Interviewer: What is the target?

Designer: It is a leucine-rich repeat domain-containing protein from Yersinia pestis, possibly just one domain of it.

Interviewer: Here is its sequence: MGLNCFGISFSSPNITLDSDPTHQKLSKSGYHAIWKEWKENAVPGEGEQRGIAVERMKYCLKKNLTELNLNNLGLRSLPDILPPCTTLNVSNNYLTELPPLPANLTHLNLANNQLTKLSSHFPLPDNLTHLNLANNQLTELSGHFPLPII

We start from this 94-residue minibinder: MSKEEVLKKLKEVKEEIKEIIREEAKEEGIELSEEEVERNARNFLIALLILFEEREKGNKKFKVEPLSSKAAERYLKQMYEKNKDLLKEYFKAQ

Folding the sequences together gives this model.
């Protein structure tokens, strides 16, 4: 997406809003544009395998997979939107924060990252039944429920 | 309970958790620095708070892994049952 040389912006037809406030339905091209930008924003030399992550996310979306595995890719961030899935594994990365999570997530593996807090803007997904948060750097629950250093 | 009393008791719970972590690391042959023990104890305490909040929402199937040890879920459940009233007081004090 972009403005042409006359400054005329296009409406974004690739986003379809539904009644799920935490999971917006995007077209395939909408997802790919976000993931391409995230990949291109990687800091050179940090060893992030964002290309592999994008290919896995694309495949997850294309095949409607229930599981997305982004384990051990040296990731320091995630893109602003992830494909729909019910099982997400982002363990063994260098994440310090999380993007909005897929709305139908039931299993979330965050182990071995550098998270200092969970998301302050959204509750955990309503259907979440399994959470692994081992080996992180948590010092607070969220912005509304700080856990003072004790 | 006052906020100060709640935090004092949570600190005592954290010290119990640190001992559990040291014992589990020893049984697994894993060596942890005191910084790692402290960090893991905070993760465990956060897991207790999350578990309480999810159970208050009626999510009785919710499970959280606070540590990488297989025994960690058992200890989490024991510590949760032992300290449920204190966790409730924490959220009331906020």
């Amino acid at each position: 997406m972009g403005l042409n040389c006359f400054g005329i912006s296009f409406s974004s037809p690739n986003i379809t809003l539904d009644s799920d406030p935490t999971h917006q339905k995007l077209s395939k091209s909408g997802y790919h544009a976000i993931w391409k930008e995230w990949k291109e924003n990687a800091v050179p030399g940090e060893g992030e395998q964002r290309g592999i992550a994008v290919e896995r996310m694309k495949y997850c979306l294309k095949k409607n997979l229930t599981e997305l595995n982004l384990n051990n890719l040296g990731l320091r961030s995630l893109p602003d939107i992830l494909p729909p899935c019910t099982t997400l594994n982002v363990s063994n990365n260098y994440l310090t924060e999380l993007p909005p999570l897929p709305a139908n997530l039931t299993h979330l593996n965050l182990a071995n990252n550098q998270l200092t807090k969970l998301s302050s803007h959204f509750p955990l997904p309503d259907n979440l039944t399994h959470l692994n948060l081992a080996n992180n750097q948590l010092t607070e629950l969220s912005g509304h429920f700080p856990l003072p250093i004790i | 309970m006052s906020k100060e009393e709640v935090l004092k008791k949570l600190k005592e719970v954290k010290e119990e958790i640190k001992e559990i972590i040291r014992e589990e690391a020893k049984e697994e042959g894993i060596e942890l620095s005191e910084e790692e023990v402290e960090r893991n104890a905070r993760n465990f305490l956060i897991a207790l708070l999350i578990l309480f909040e999810e159970r208050e929402k009626g999510n009785k199937k919710f499970k959280v892994e606070p540590l990488s040890s297989k025994a960690a879920e058992r200890y989490l459940k024991q510590m949760y049952e032992k300290n449920k009233d204190l966790l409730k007081e924490y959220f009331k004090a906020q």

Where does it sit?

Designer: Along a short target strand, H130 to N132, and the leucine-rich loops around it. The binder pairs its own strand with that one and lays its second helix alongside. All structures and outcomes here come from computation, so they are plausible but untested.

Interviewer: What does the first trial, L67M, do?

Designer: It ranks about the same, so the starting design remains the baseline. Leucine and methionine at this binder loop position both only graze target A134.

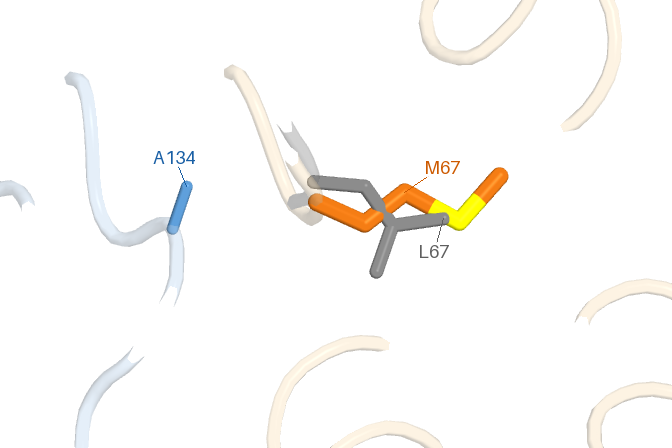
L67M near target A134, with the old side chain gray, the new one orange and the target's residues blue. Dashes in these pictures mark polar contacts in a single prediction; the discussion ignores those that don't recur across predictions.

Interviewer: And R42T/K61Y?

Designer: Predicted binding is essentially unchanged, and neither replacement is kept. Binder position 42, in the second helix, still skims target L138 and T139, and now I150. Loop position 61 stays marginal to target T129. Binder Y90 gains contact with target F145, without evident benefit.

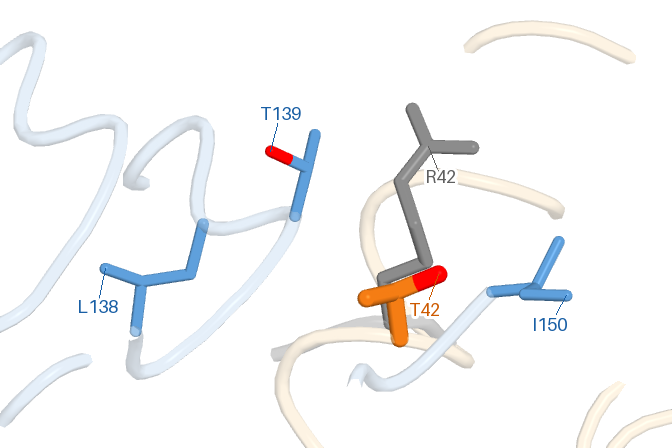
R42T beside target L138, T139 and I150.

Interviewer: What about F62L, just before the binder's strand?

Designer: This is a better predicted binder and becomes the baseline. Phenylalanine lies against target L128, T129 and L131, while leucine trades L131 for H130. Binder E54 also reaches target L124, though binder K14 and F91 lose some packing. The smaller, still hydrophobic side chain may fit this spot more comfortably.

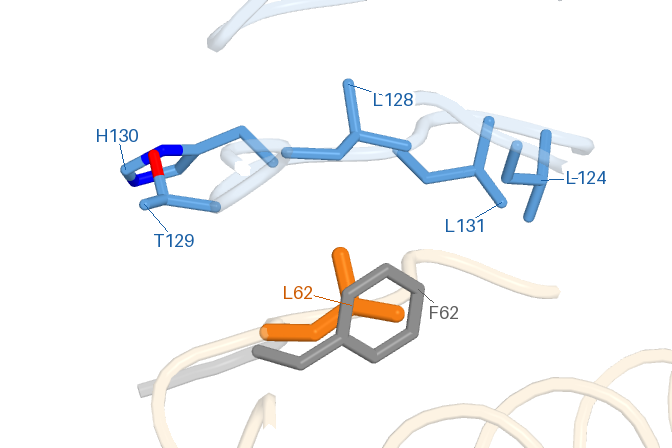
F62L among target L124, L128, T129, H130 and L131.

Interviewer: How does K14E fare in the first helix?

Designer: It ranks level with the baseline and is dropped. The lysine's hydrogen bond to the backbone of target I150 disappears, and glutamate finds no lasting partner. Binder R42 forms backbone contacts by hydrogen bonding to target L147 and P148, which may compensate.

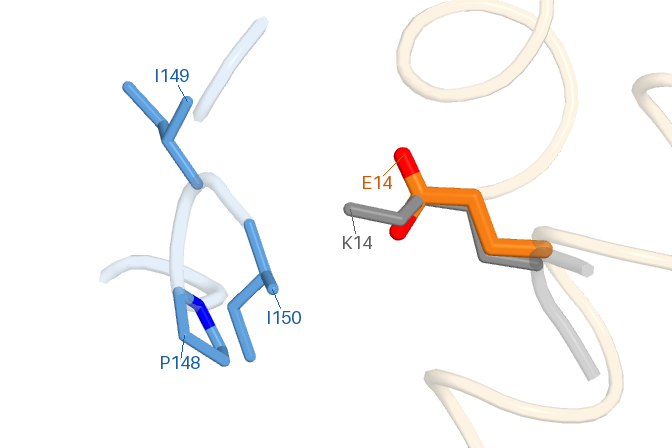
K14E near target P148, I149 and I150.

Interviewer: And Q94N, at the binder's end?

Designer: No change in affinity is expected, so glutamine stays. The shorter amide still rests against target H144 and F145 and hydrogen bonds to the F145 backbone.

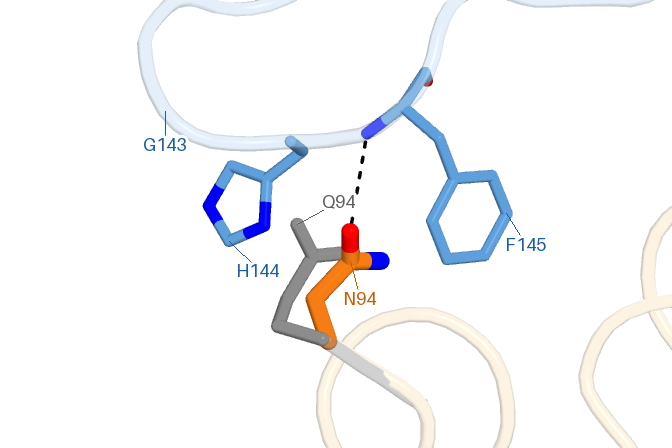
Q94N beside target G143, H144 and F145.

Interviewer: What happens with E53Q/K77M?

Designer: The pair is predicted to strengthen binding, and both enter the baseline. In the second helix, glutamate's hydrogen bond to target H144 gives way to glutamine lying against target F122, and binder K14 regains packing with target I150. A neutral amide may suit these hydrophobic surroundings better. Position 77, in the third helix, makes no consistent target contact either way, but this trial cannot divide the credit.

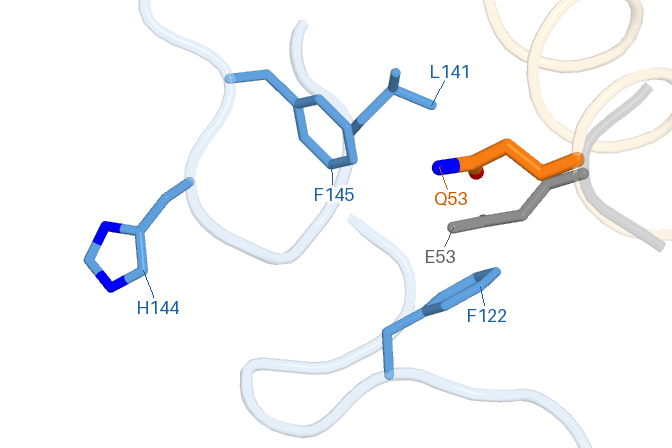
E53Q among target F122, L141, H144 and F145.

Interviewer: How about I46N in the second helix?

Designer: It ranks worse, so isoleucine stays. Isoleucine covers target L138, T139, E140 and I149. Asparagine holds on only to L138, adding a hydrogen bond to its backbone, which apparently cannot repay the lost nonpolar packing.

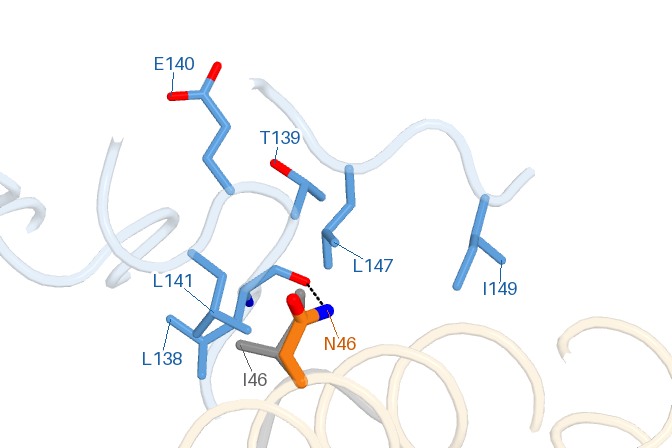
I46N facing target L138 through L141, L147 and I149.

Interviewer: And N59S/E65M?

Designer: Together they are expected to reduce affinity and are set aside. Serine in the binder loop loses asparagine's hydrogen bond to the backbone of target L128. Methionine preserves the strand pairing but loses glutamate's hydrogen bond to target N132. Binder N43 also loses its bond to the backbone of target L138. Any of these losses could contribute.

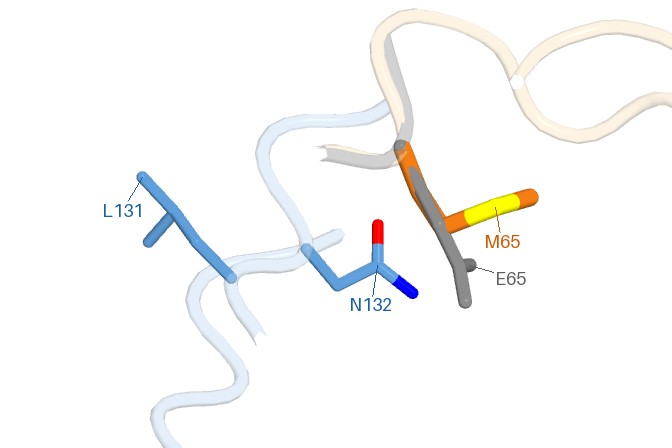
E65M beside target L131 and N132.

Interviewer: What does R42L/E54L give?

Designer: A far poorer predicted binder, which is discarded. Position 42 remains peripheral, but position 54, in the same helix, leaves target L124 for target F10, and the binder settles differently. Binder K14 and N43 lose hydrogen bonds to the target backbone. The new leucine at 54 may favor another hydrophobic patch, though neither replacement is tested alone.

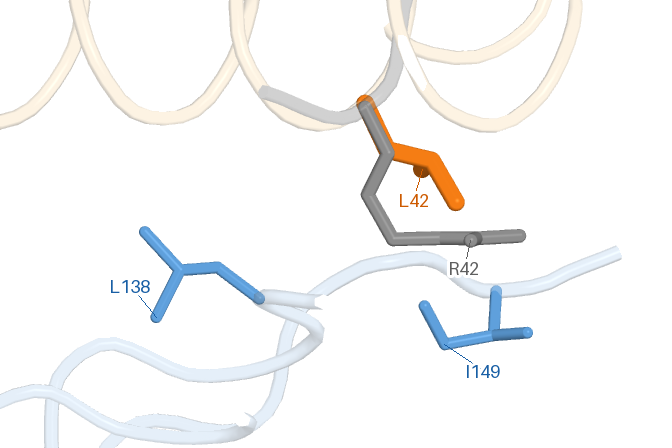
R42L near target L138 and I149, with the old binder overlaid on the new pose.

Interviewer: And V64A, in the binder's strand?

Designer: That is predicted to weaken binding greatly, so valine stays. Valine nestles against target L131 and L133. With alanine the binder moves, leaving this position only brushing target G7, I8 and S9. Valine's branched side chain favors strands and fills hydrophobic space, so it probably anchors the pairing.

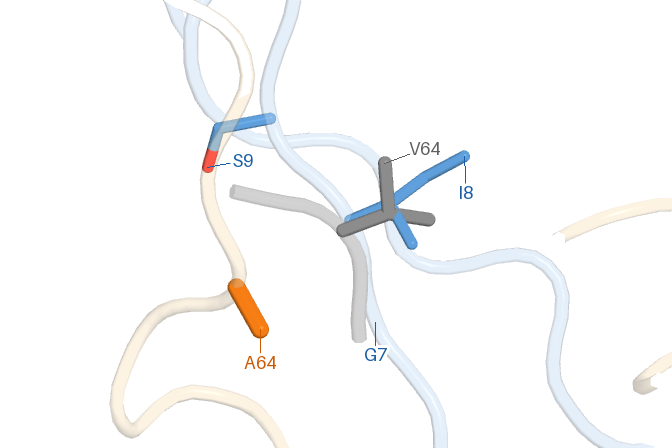
V64A near target G7, I8 and S9, with the old binder overlaid on the new pose.

Interviewer: What about L62F/Y90Q?

Designer: It ranks worse, and the baseline stands. Phenylalanine returns to target L131, and binder E54 loses target L124, reversing the earlier gain. In the third helix, glutamine touches target F145 but gives up tyrosine's packing and backbone hydrogen bond with target L147. The earlier trial implicates position 62, and position 90 may add to the cost.

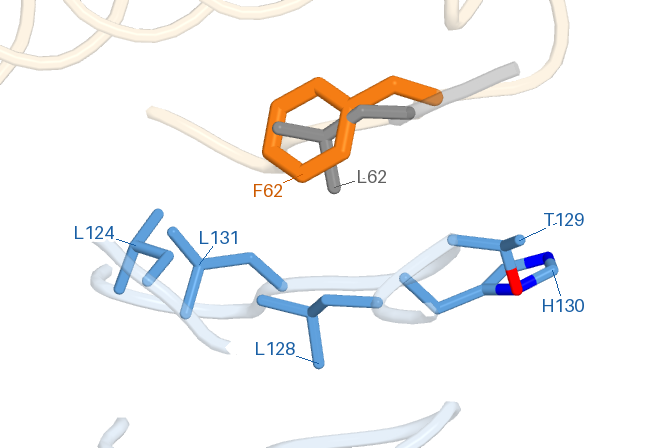
L62F among target L124, L128, T129, H130 and L131.

Interviewer: How does I46W/K63L do?

Designer: A large drop in affinity is expected, so neither is adopted. Leucine at 63 keeps lysine's strand pairing and contact with target H130. Tryptophan spreads across target L138 through L141 and L147 and bonds to the L138 backbone, while binder N43 loses its own bond there. The bulky ring may disturb the fit, although K63L cannot be cleared.

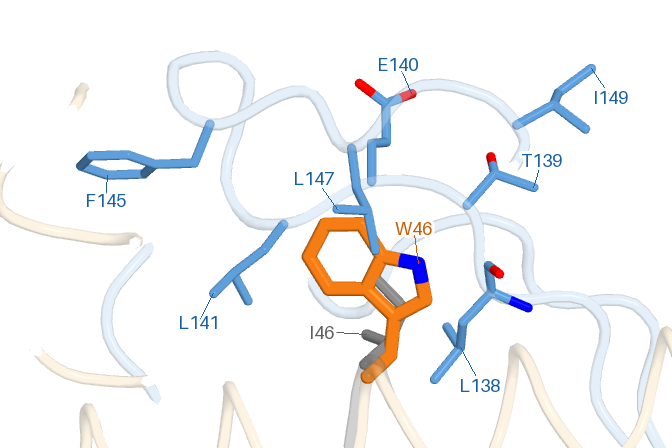
I46W facing target L138 through L141, F145, L147 and I149.

Interviewer: And R42S/L67S?

Designer: This pair is expected to enhance affinity and joins the baseline. Both serines are peripheral, with 42 grazing target L138 and 67 grazing target A134. Binder Y90 gains packing with target F145, while binder K14 loses it with target I150. These contacts do not explain the improvement or show which serine matters.

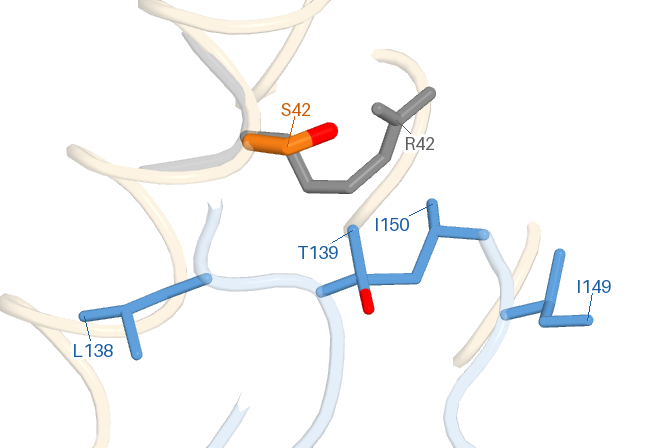
R42S near target L138, T139, I149 and I150.

Interviewer: What follows from P66G/Y90F?

Designer: It ranks far worse and is not kept. Phenylalanine still meets target F145, as tyrosine does. Glycine, just after the binder's strand, loses proline's light touch on target L133, and binder Q53 loses its contact with target L141. Such modest changes hardly explain the drop. A floppier loop or the missing tyrosine hydroxyl could be responsible.

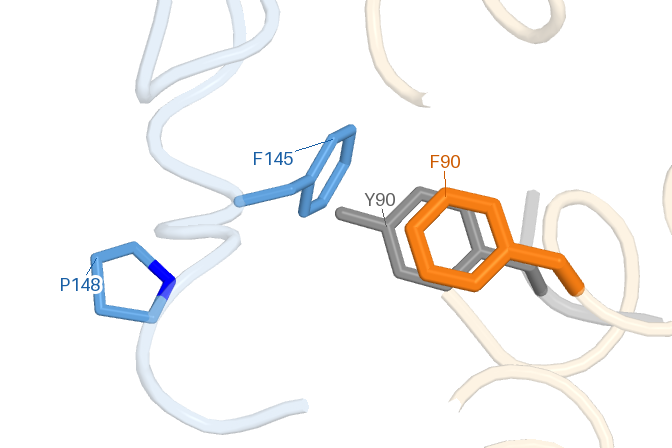
Y90F beside target F145 and P148.

Interviewer: And E65M alone?

Designer: It makes no real difference to predicted binding, so glutamate stays. The hydrogen bond to target N132 goes, but packing there and backbone pairing with target L131, L133 and A134 persist. This points toward N59S in the earlier pair, though the baseline has since changed.

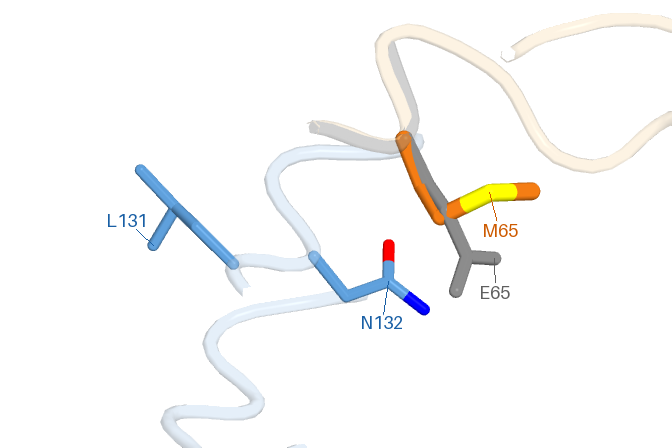
E65M beside target L131 and N132.

Interviewer: What about S68I?

Designer: The ranking holds steady, and serine is retained. Either side chain in this binder loop only skirts target A134 and N135. Binder L45 and Y90 gain packing while binder Q53 loses some, with no net benefit.

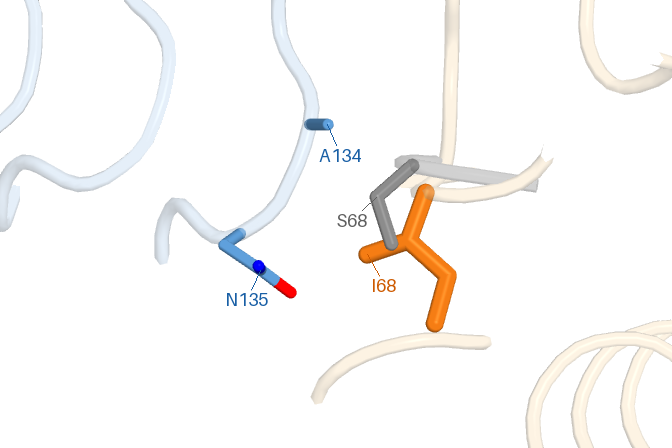
S68I near target A134 and N135.

Interviewer: Which design is best overall?

Designer: The one carrying R42S/E53Q/F62L/L67S/K77M. It ranks far better than the start, and its interface is predicted with confidence.

Its sequence is: MSKEEVLKKLKEVKEEIKEIIREEAKEEGIELSEEEVERNASNFLIALLILFQEREKGNKKLKVEPSSSKAAERYLMQMYEKNKDLLKEYFKAQ

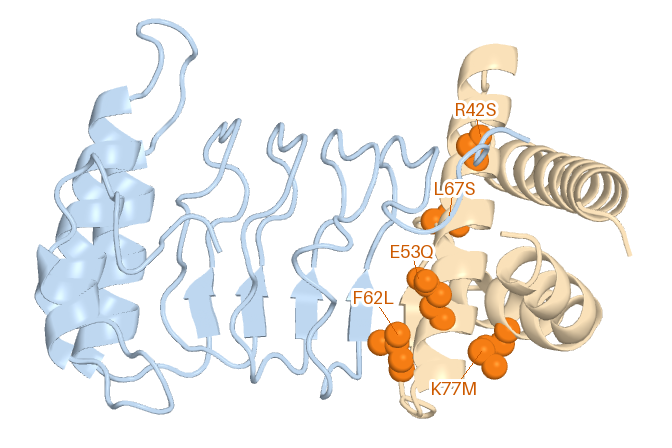
The final complex, with the target pale blue, the binder pale orange and side chains that differ from the start as orange spheres.

Interviewer: So what does this target want from a binder?

Designer: The predictions favor a binder strand, positions 63 to 65, paired through its backbone with target T129 to A134. They favor valine at 64 against target L131, leucine over phenylalanine at 62, and probably asparagine at 59 to bond with the backbone of target L128.

In the second helix, they favor a medium-sized hydrophobic residue at 46 against target L138 to E140, with N43 hydrogen bonding to the target backbone nearby. Glutamine at 53, glutamate at 54, proline at 66, tyrosine at 90 and serines at 42 and 67 also appear suitable, though that evidence comes from paired replacements.

They argue against shrinking position 64, making 46 polar and probably making it bulky. Extra hydrophobic bulk at the rim, as at 68, brings no predicted gain.